The target was a limonene-1,2-epoxide hydrolase domain-containing protein from Pseudomonadota.

Target sequence: MSANTQVVMDFVDAWNARDFDRIMSFFDEDSFYHNLPMDPVTGTAAIRGVLEAFFNSASDIDWVVHAISETADGTVLTERSDKFLINRQWMTLPVMGAFEMDGNIIRKWRDYFDLKTFESEMARVSA

Starting nanobody, numbered sequentially along the chain: QVKLEESGGGLVQAGGSLRLSCAASGSTGDIYDMGWFRQAPGKEREFVADISFKKDKTYYADSVKGRFTIYRDNYKNTVYLQMNSLKPEDTAVYYCNADLEYSVDEYWGQGTQVTVSS

Predicted complex (target, then binder):
């Protein structure tokens, strides 16, 4: 219902629509993206590289938001299942995410997930 | 736990048809999708068809498009694979598969044999 939660839902919708230009429109040079098991990246070029690898691996995408909330200081928290159709199989990554917003720009995005789960799911769908 | 039970396999002449069924039982409320894979002797398991319960979309391997149709009963946790214009290369054990919405757990049936004679 809040403006910030709506921007994050619009970002999820861009993934589900497979609209990569729209996905990238949520970031600028100062945007920070961190998949916690890995190193963070900053700026649109580095963010594009990471997101493009995920985007291009899948023939369909379904990020399922199970819960969404906003903290008192405007950070959006999400519980998600990020599903990617890879080699005709759904790869599923359970994720908790935090989004610090600056209007329509994602200022900081942190995704918390289990690395072994990610590796096992990728191996399963690549077999 | 989810249990999957396939039925409908058998012997059929080339050009014929079969309908496979897969019934899910147990804790079925979290099922995201159900689908079919097949494995011929000496070959790797390959994808055949899938239906997403949430997206209400179907997906097919190129080798079966136009011949096979996957669909579900909206009031049961059962999916069907209608297989038409069967060819000898469709001979395989067909496995039902289900994935869950909230976890990486997946479930497999025990398989049903489809044999297409020339």
């Amino acid at each position: 219902m809040s403006a910030n939660t709506q921007v994050v839902m619009d970002f999820v919708d861009a993934w589900n629509a497979r609209d990569f230009d729209r996905i990238m429109s949520f970031f600028d040079e100062d945007s920070f993206y961190h998949n916690l098991p890995m190193d963070p990246v900053t700026g649109t070029a580095a963010i594009r590289g990471v997101l493009e690898a995920f985007f291009n691996s899948a023939s369909d995408i379904d990020w399922v938001v199970h819960a969404i909330s906003e903290t008192a200081d405007g950070t959006v928290l999400t519980e998600r299942s990020d599903k990617f159709l890879i080699n005709r199989q759904w790869m599923t990554l359970p994720v908790m995410g935090a989004f610090e917003m600056d209007g329509n720009i994602i200022r900081k995005w942190r995704d918390y997930f289990d690395l072994k789960t990610f590796e096992s799911e990728m191996a399963r769908v690549s077999a | 736990q989810v249990k999957l039970e396939e039925s409908g396999g058998g012997l059929v002449q080339a050009g014929g048809s079969l309908r496979l069924s897969c019934a899910a039982s147990g804790s079925t409320g979290d099922i995201y999708d159900m689908g079919w894979f097949r494995q011929a002797p000496g070959k790797e398991r390959e994808f055949v068809a899938d239906i997403s319960f949430k997206k209400d979309k179907t997906y097919y391997a190129d080798s079966v498009k136009g011949r096979f149709t996957i669909y579900r009963d909206n009031y049961k946790n059962t999916v069907y694979l209608q297989m038409n214009s069967l060819k000898p290369e469709d001979t395989a054990v067909y496995y039902c598969n289900a994935d869950l919405e909230y976890s990486v757990d997946e479930y497999w049936g025990q398989g049903t044999q489809v044999t297409v004679s020339s």

All structures and binding outcomes were estimated by computation, and none was measured.

## Variant 1: Y32D and D33G

Two swaps were made in CDR1 of the starting nanobody, the initial parent sequence. Y32 had hydrogen-bonded to target D62 and packed against target D62, K83 and W90, while D33 also rested on W90. Together, the swaps greatly impaired predicted binding and were discarded. No reliable pose emerged, although losing two side chains around target W90 was a plausible cause.

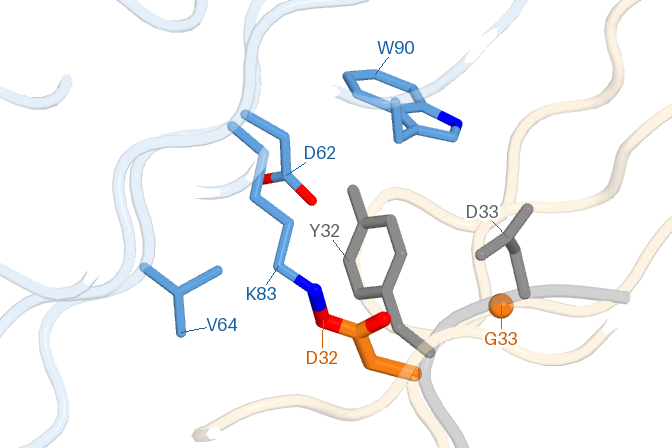
Y32D and D33G near target D62, K83 and W90, with old side chains gray, new ones orange and target residues blue. Here and below, any dashes link polar atoms that lie close in one sampled model; the text goes by what most predictions agree on, which may be fewer bonds.

## Variant 2: Y32S

Y32S alone replaced the tyrosine that contacted target D62, K83 and W90. The variant was predicted to bind less strongly, and the parent sequence was retained. The binder could not be placed with confidence. Serine kept a hydroxyl, so the ring's reach and packing surface probably mattered.

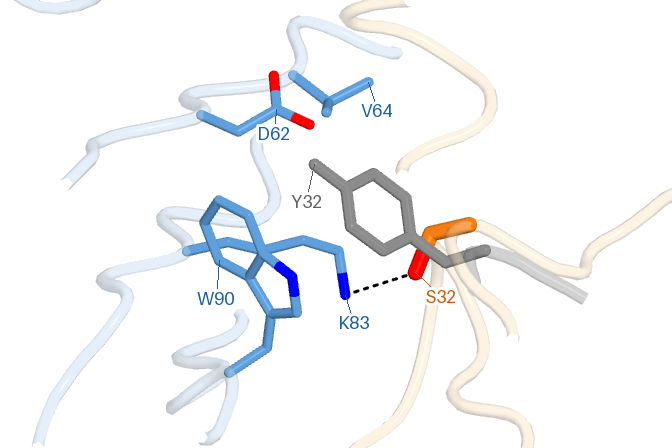
Y32S beside target D62, V64, K83 and W90.

## Variant 3: D50W and E101W

Tryptophans replaced D50, which had grazed target W90, and E101, which had packed against target V64 and H66 and made a backbone hydrogen bond to target S81. Modelled target engagement was sharply reduced, and neither swap was kept. The pose was uncertain. Either indole might have crowded the interface, but their effects were not separated.

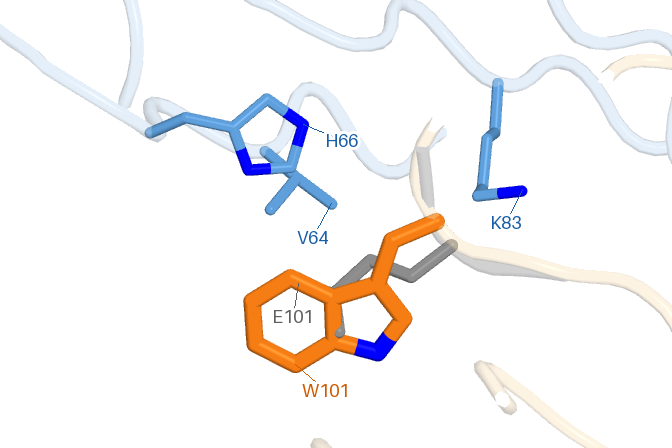
E101W with target V64, H66 and K83.

## Variant 4: L100I and V104N

In CDR3, L100 had hydrogen-bonded through its backbone to target K83, and V104 had lain against target T92, P94 and E121. The L100I and V104N pair was computed to be strongly affinity-lowering and was dropped. No dependable complex was obtained. Isoleucine's branching near the backbone and asparagine's polarity were both possible causes.

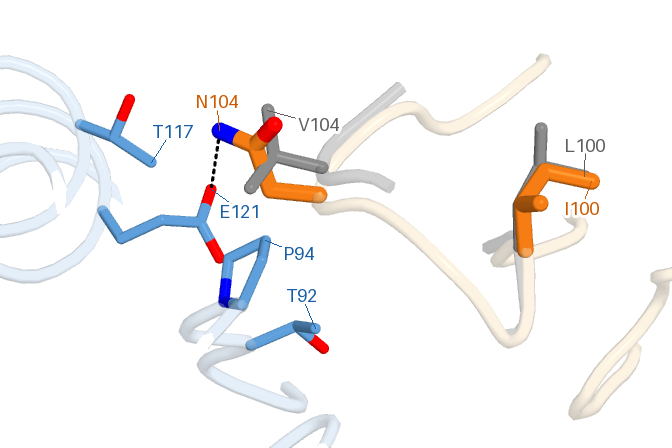
V104N and L100I with target T92, P94, T117 and E121.

## Variant 5: V104N

V104N was next applied alone to the valine facing target T92, P94 and E121. Predicted binding went down, leaving the parent sequence in place. The new contacts were unresolved, but a polar amide probably suited the nonpolar ring of target P94 poorly. The loss was smaller than in variant 4, suggesting that L100I had added a cost there.

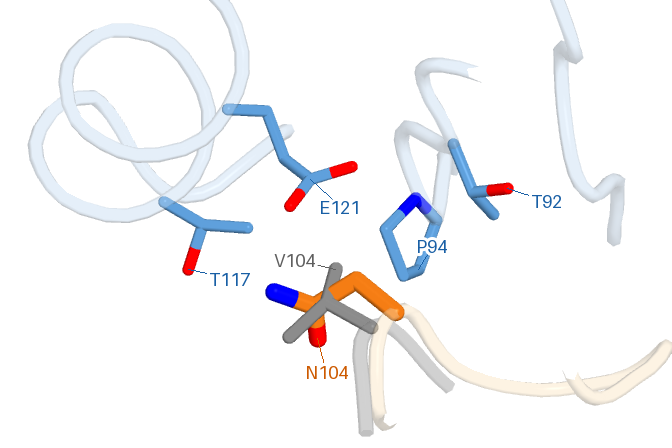
V104N facing target T92, P94, T117 and E121.

## Variant 6: K57Y

K57Y replaced a CDR2 lysine that had formed a salt bridge with target D60. The swap severely hurt predicted binding and was rejected. Although no convincing pose was found, a neutral tyrosine could not have reproduced the charge pairing, which suggested that this salt bridge was important.

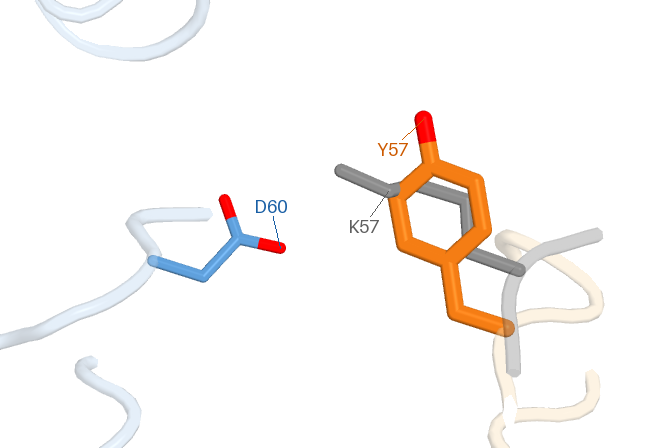
K57Y next to target D60.

## Variant 7: D50S and Y59F

D50 had only brushed target W90, whereas Y59 had hydrogen-bonded to target D60 and packed against target L85 and W90. When introduced together, D50S and Y59F impaired modelled binding, and neither was retained. The binder's placement was unreliable. Phenylalanine lacked the hydroxyl that had reached target D60, a likely cost, though D50S may have contributed.

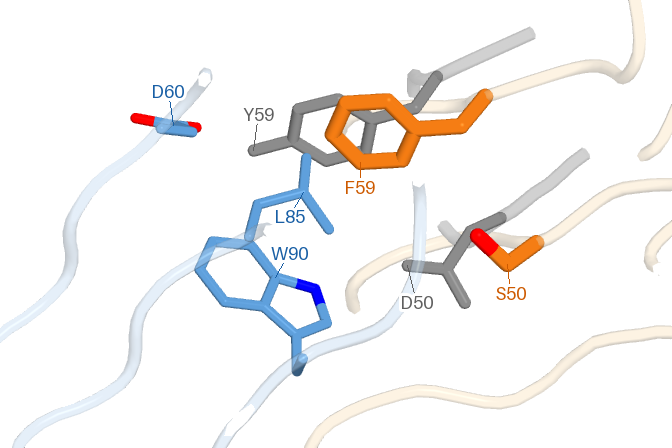
Y59F and D50S with target D60, L85 and W90.

## Variant 8: Y102S and S103R

Y102 had leaned on target H66, and S103 had made marginal contact with target T92. With Y102S and S103R, the nanobody was expected to bind less strongly, so the parent sequence stood. No trustworthy pose was available. Lost packing at position 102 or added bulk at 103 could have been responsible.

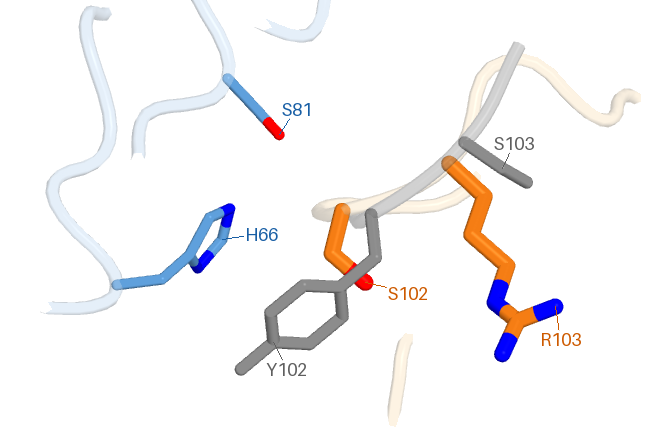
Y102S and S103R near target H66 and S81.

## Variant 9: K55R and V104P

K55 had formed a salt bridge with target D60, hydrogen-bonded to the target I61 backbone and packed against target D62 and W90. V104 had contacted target T92, P94 and E121. With K55R and V104P, predicted engagement improved greatly, and the variant became the parent sequence.

R55 formed salt bridges with both target D60 and D62, and P104 packed against target P94 and E121. Binder D33 lost its packing on target W90. Arginine's broad guanidinium group probably suited the paired acids, and proline may have stiffened CDR3 while staying nonpolar, but neither swap was tested alone.

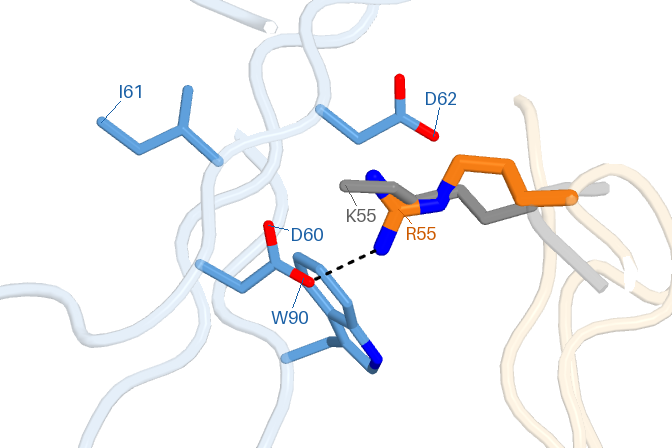
K55R with target D60, I61, D62 and W90.

## Variant 10: Y32S and E106R

Y32S removed the ring lying against target D62, K83 and W90, and E106R replaced a glutamate salt-bridged to target R124. Computed binding fell steeply, and the pair was not adopted.

S32 made only a hydrogen bond to target K83. R106 hydrogen-bonded to target Q89 but lay against the like-charged target R124. Binder E101 lost a backbone hydrogen bond to target K83, and new CDR2 contacts with target I61 and W90 evidently did not compensate. Given variant 2, the missing ring probably explained part of the loss.

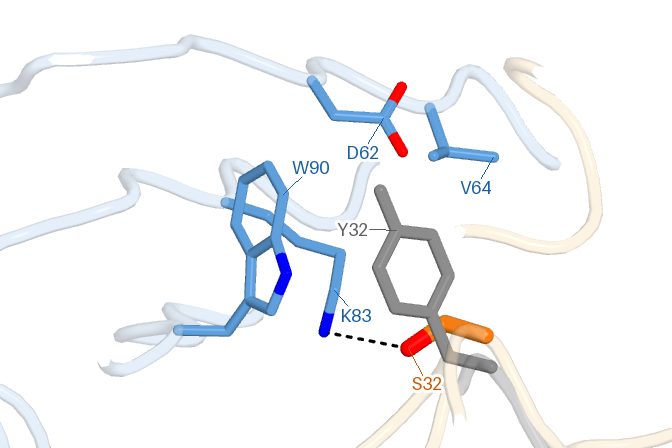
Y32S among target D62, V64, K83 and W90.

## Variant 11: Y102R and E106R

Arginines replaced Y102, which had packed against target H66 with a backbone hydrogen bond to target S81, and E106, the salt-bridge partner of target R124. The change helped predicted binding, and both swaps were carried forward.

R102 preserved the tyrosine's contacts and added a salt bridge to target E79. The binder's own D62 also gained one with target R88. These pairings may have outweighed the repulsion between R106 and target R124, and any benefit from E106R itself remained unproven.

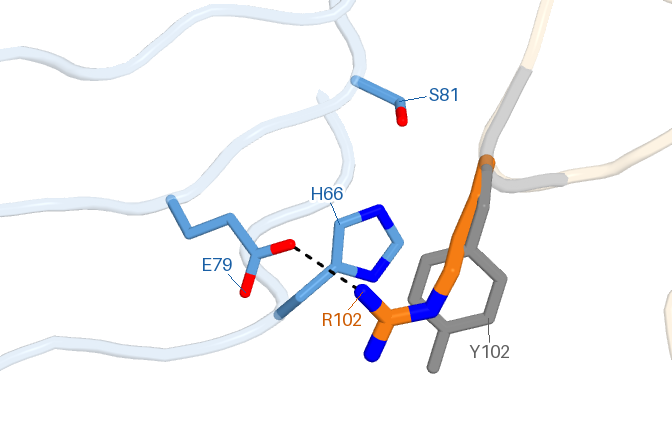
Y102R with target H66, E79 and S81.

## Variant 12: D33N and S103T

In this parent sequence, D33 hydrogen-bonded to target W90, and S103 lightly touched target T92 and P94. Introducing D33N and S103T improved modelled binding, and both were kept. N33 packed against target W90, while T103 remained peripheral. These small differences in contact did not explain the gain.

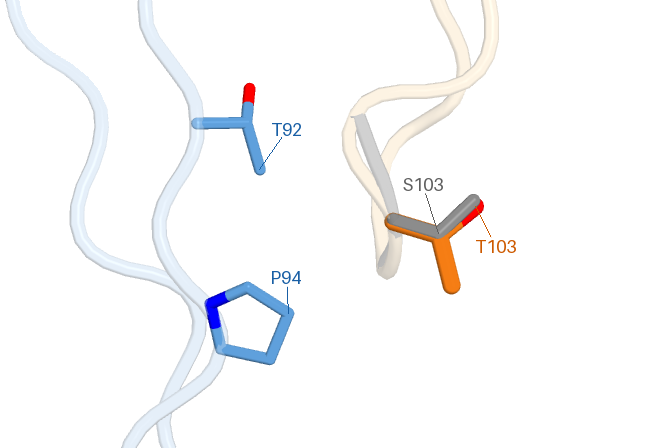
S103T beside target T92 and P94.

## Variant 13: R55N and D99I

R55 had paired with target D60 and packed against target D62, while D99 had scarcely reached target W90. Carrying R55N and D99I, the binder was predicted to bind less strongly, and the variant was set aside.

N55 made no persistent contact. I99 packed against target W90, but binder N33 no longer did. Binder K54 gained a salt bridge to target D62, and Y59 met target R88. Losing the positive charge at position 55 probably outweighed these additions, although D99I may have shared responsibility.

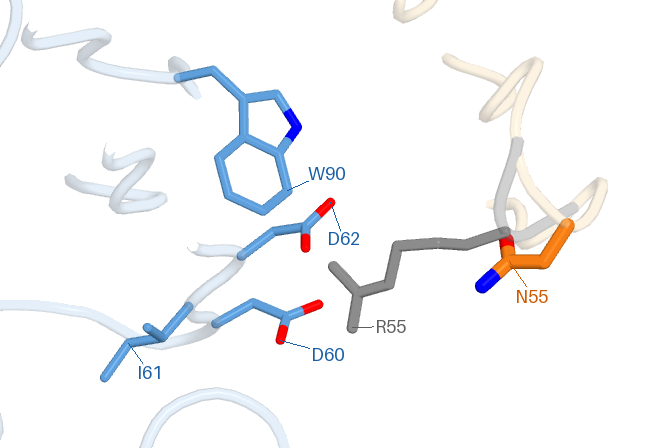
R55N with target D60, I61, D62 and W90.

## Variant 14: Y32L and D50N

Y32L replaced the tyrosine spanning target D62, K83 and W90, and D50N altered a residue at the fringe of target W90. Predicted engagement was far below that of the parent sequence, which was retained.

The pose shifted, with L32 against target V64, S81 and K83 and N50 still barely engaged. Binder N33 lost its packing on target W90, and R55 lost its contacts with target D60 and D62. The tyrosine may therefore have helped position both loops, though D50N was not tested separately.

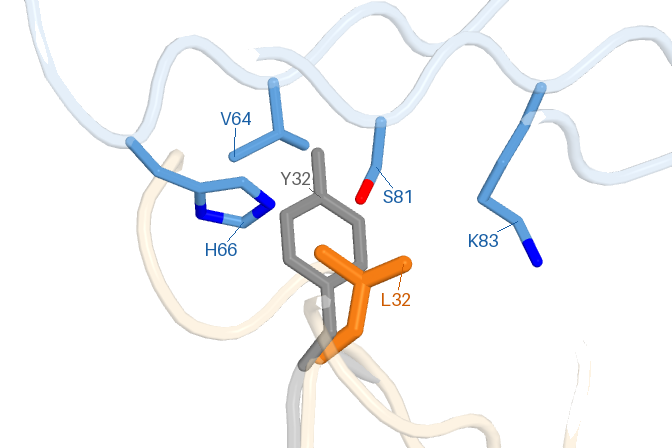
Y32L with target V64, H66, S81 and K83, with the old binder superimposed on the new pose.

## Variant 15: E101H and T103D

E101 had packed against target V64 and H66, with a backbone hydrogen bond to target K83, and T103 had skimmed target T92 and P94. The E101H and T103D pair was predicted to be affinity-lowering and was discarded. H101 kept only the backbone bond, and D103 hardly touched the target. Lost packing was a plausible cause, as was the new charge at position 103.

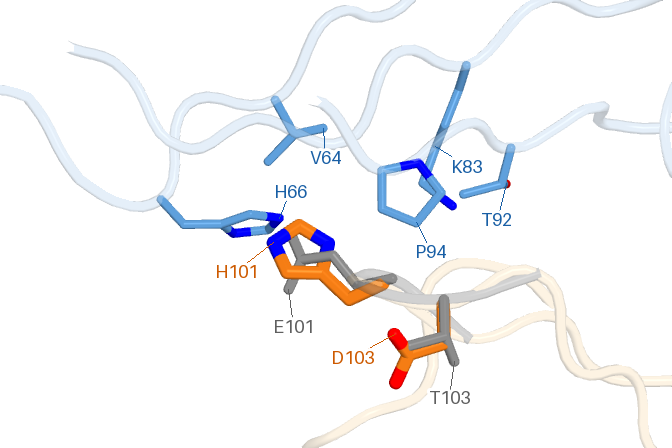
E101H and T103D with target V64, H66, K83, T92 and P94.

## Variant 16: L100G

L100G removed the side chain of a residue that had bonded to target K83 through its backbone. Expected binding stayed roughly flat, and the parent sequence was unchanged. G100 preserved the hydrogen bond, although binder E101 lost its packing against target V64. The leucine side chain thus appeared dispensable, and isoleucine's apparent cost in variant 4 may have reflected backbone strain.

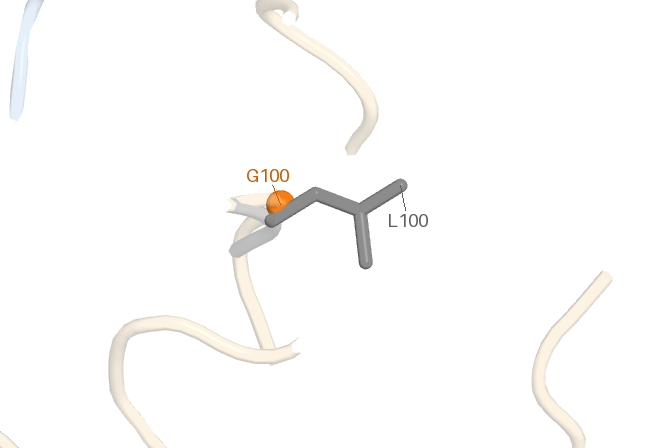
L100G, with no target residue near enough to be drawn.

## Variant 17: K54R

K54R replaced a CDR2 lysine that had no stable contact with the target. The swap helped predicted binding and was kept. R54 formed a salt bridge with target D62 and packed against target V64. Binder D50 also gained a hydrogen bond to target W90, and R55 gained one to the target I61 backbone. Since the charge was unchanged, arginine's greater reach and hydrogen-bonding capacity were the likely reasons.

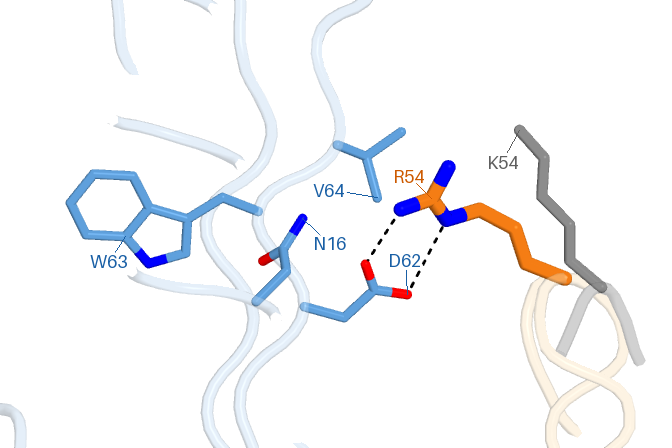
K54R with target N16, D62, W63 and V64.

## Final design and target preferences

Variant 17 was the best overall, carrying D33N, K54R, K55R, Y102R, S103T, P104 in place of valine (V104P), and E106R. It was predicted to bind far better than the starting nanobody, with a confidently modelled interface.

Final sequence: QVKLEESGGGLVQAGGSLRLSCAASGSTGDIYNMGWFRQAPGKEREFVADISFRRDKTYYADSVKGRFTIYRDNYKNTVYLQMNSLKPEDTAVYYCNADLERTPDRYWGQGTQVTVSS

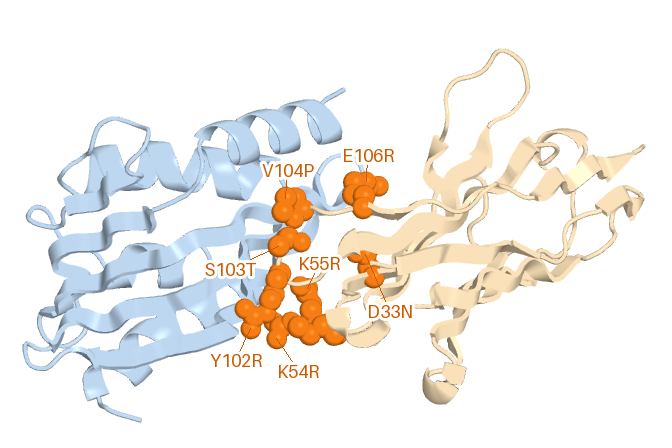
The final complex, with the target pale blue, the binder pale orange and side chains differing from the start shown as orange spheres.

The predictions favored a positively charged CDR2 facing target D60 and D62, with arginines at binder positions 54 and 55 and lysine at 57. They also favored tyrosine at 32 and probably at 59, each combining a hydrogen bond to one of those acids with packing against target W90. Binder N33 and D50 also met that tryptophan, while the framework contacted target R88 and Q89.

In CDR3, the favored arrangement used the backbone of positions 100 to 102 to bond with target S81 and K83. It placed E101 against target V64 and H66, an arginine at 102 within reach of target E79, and a compact nonpolar residue at 104 against target P94. Of the retained swaps, only K54R was isolated, so the others were supported only as pairs.

The predictions argued against replacing Y32 with a small or aliphatic residue, removing the positive charge at 55 or 57, or putting a polar amide at 104. More tentatively, paired swaps counted against replacing D50, introducing isoleucine at 100, placing a ring at 101 or adding a charge at 103.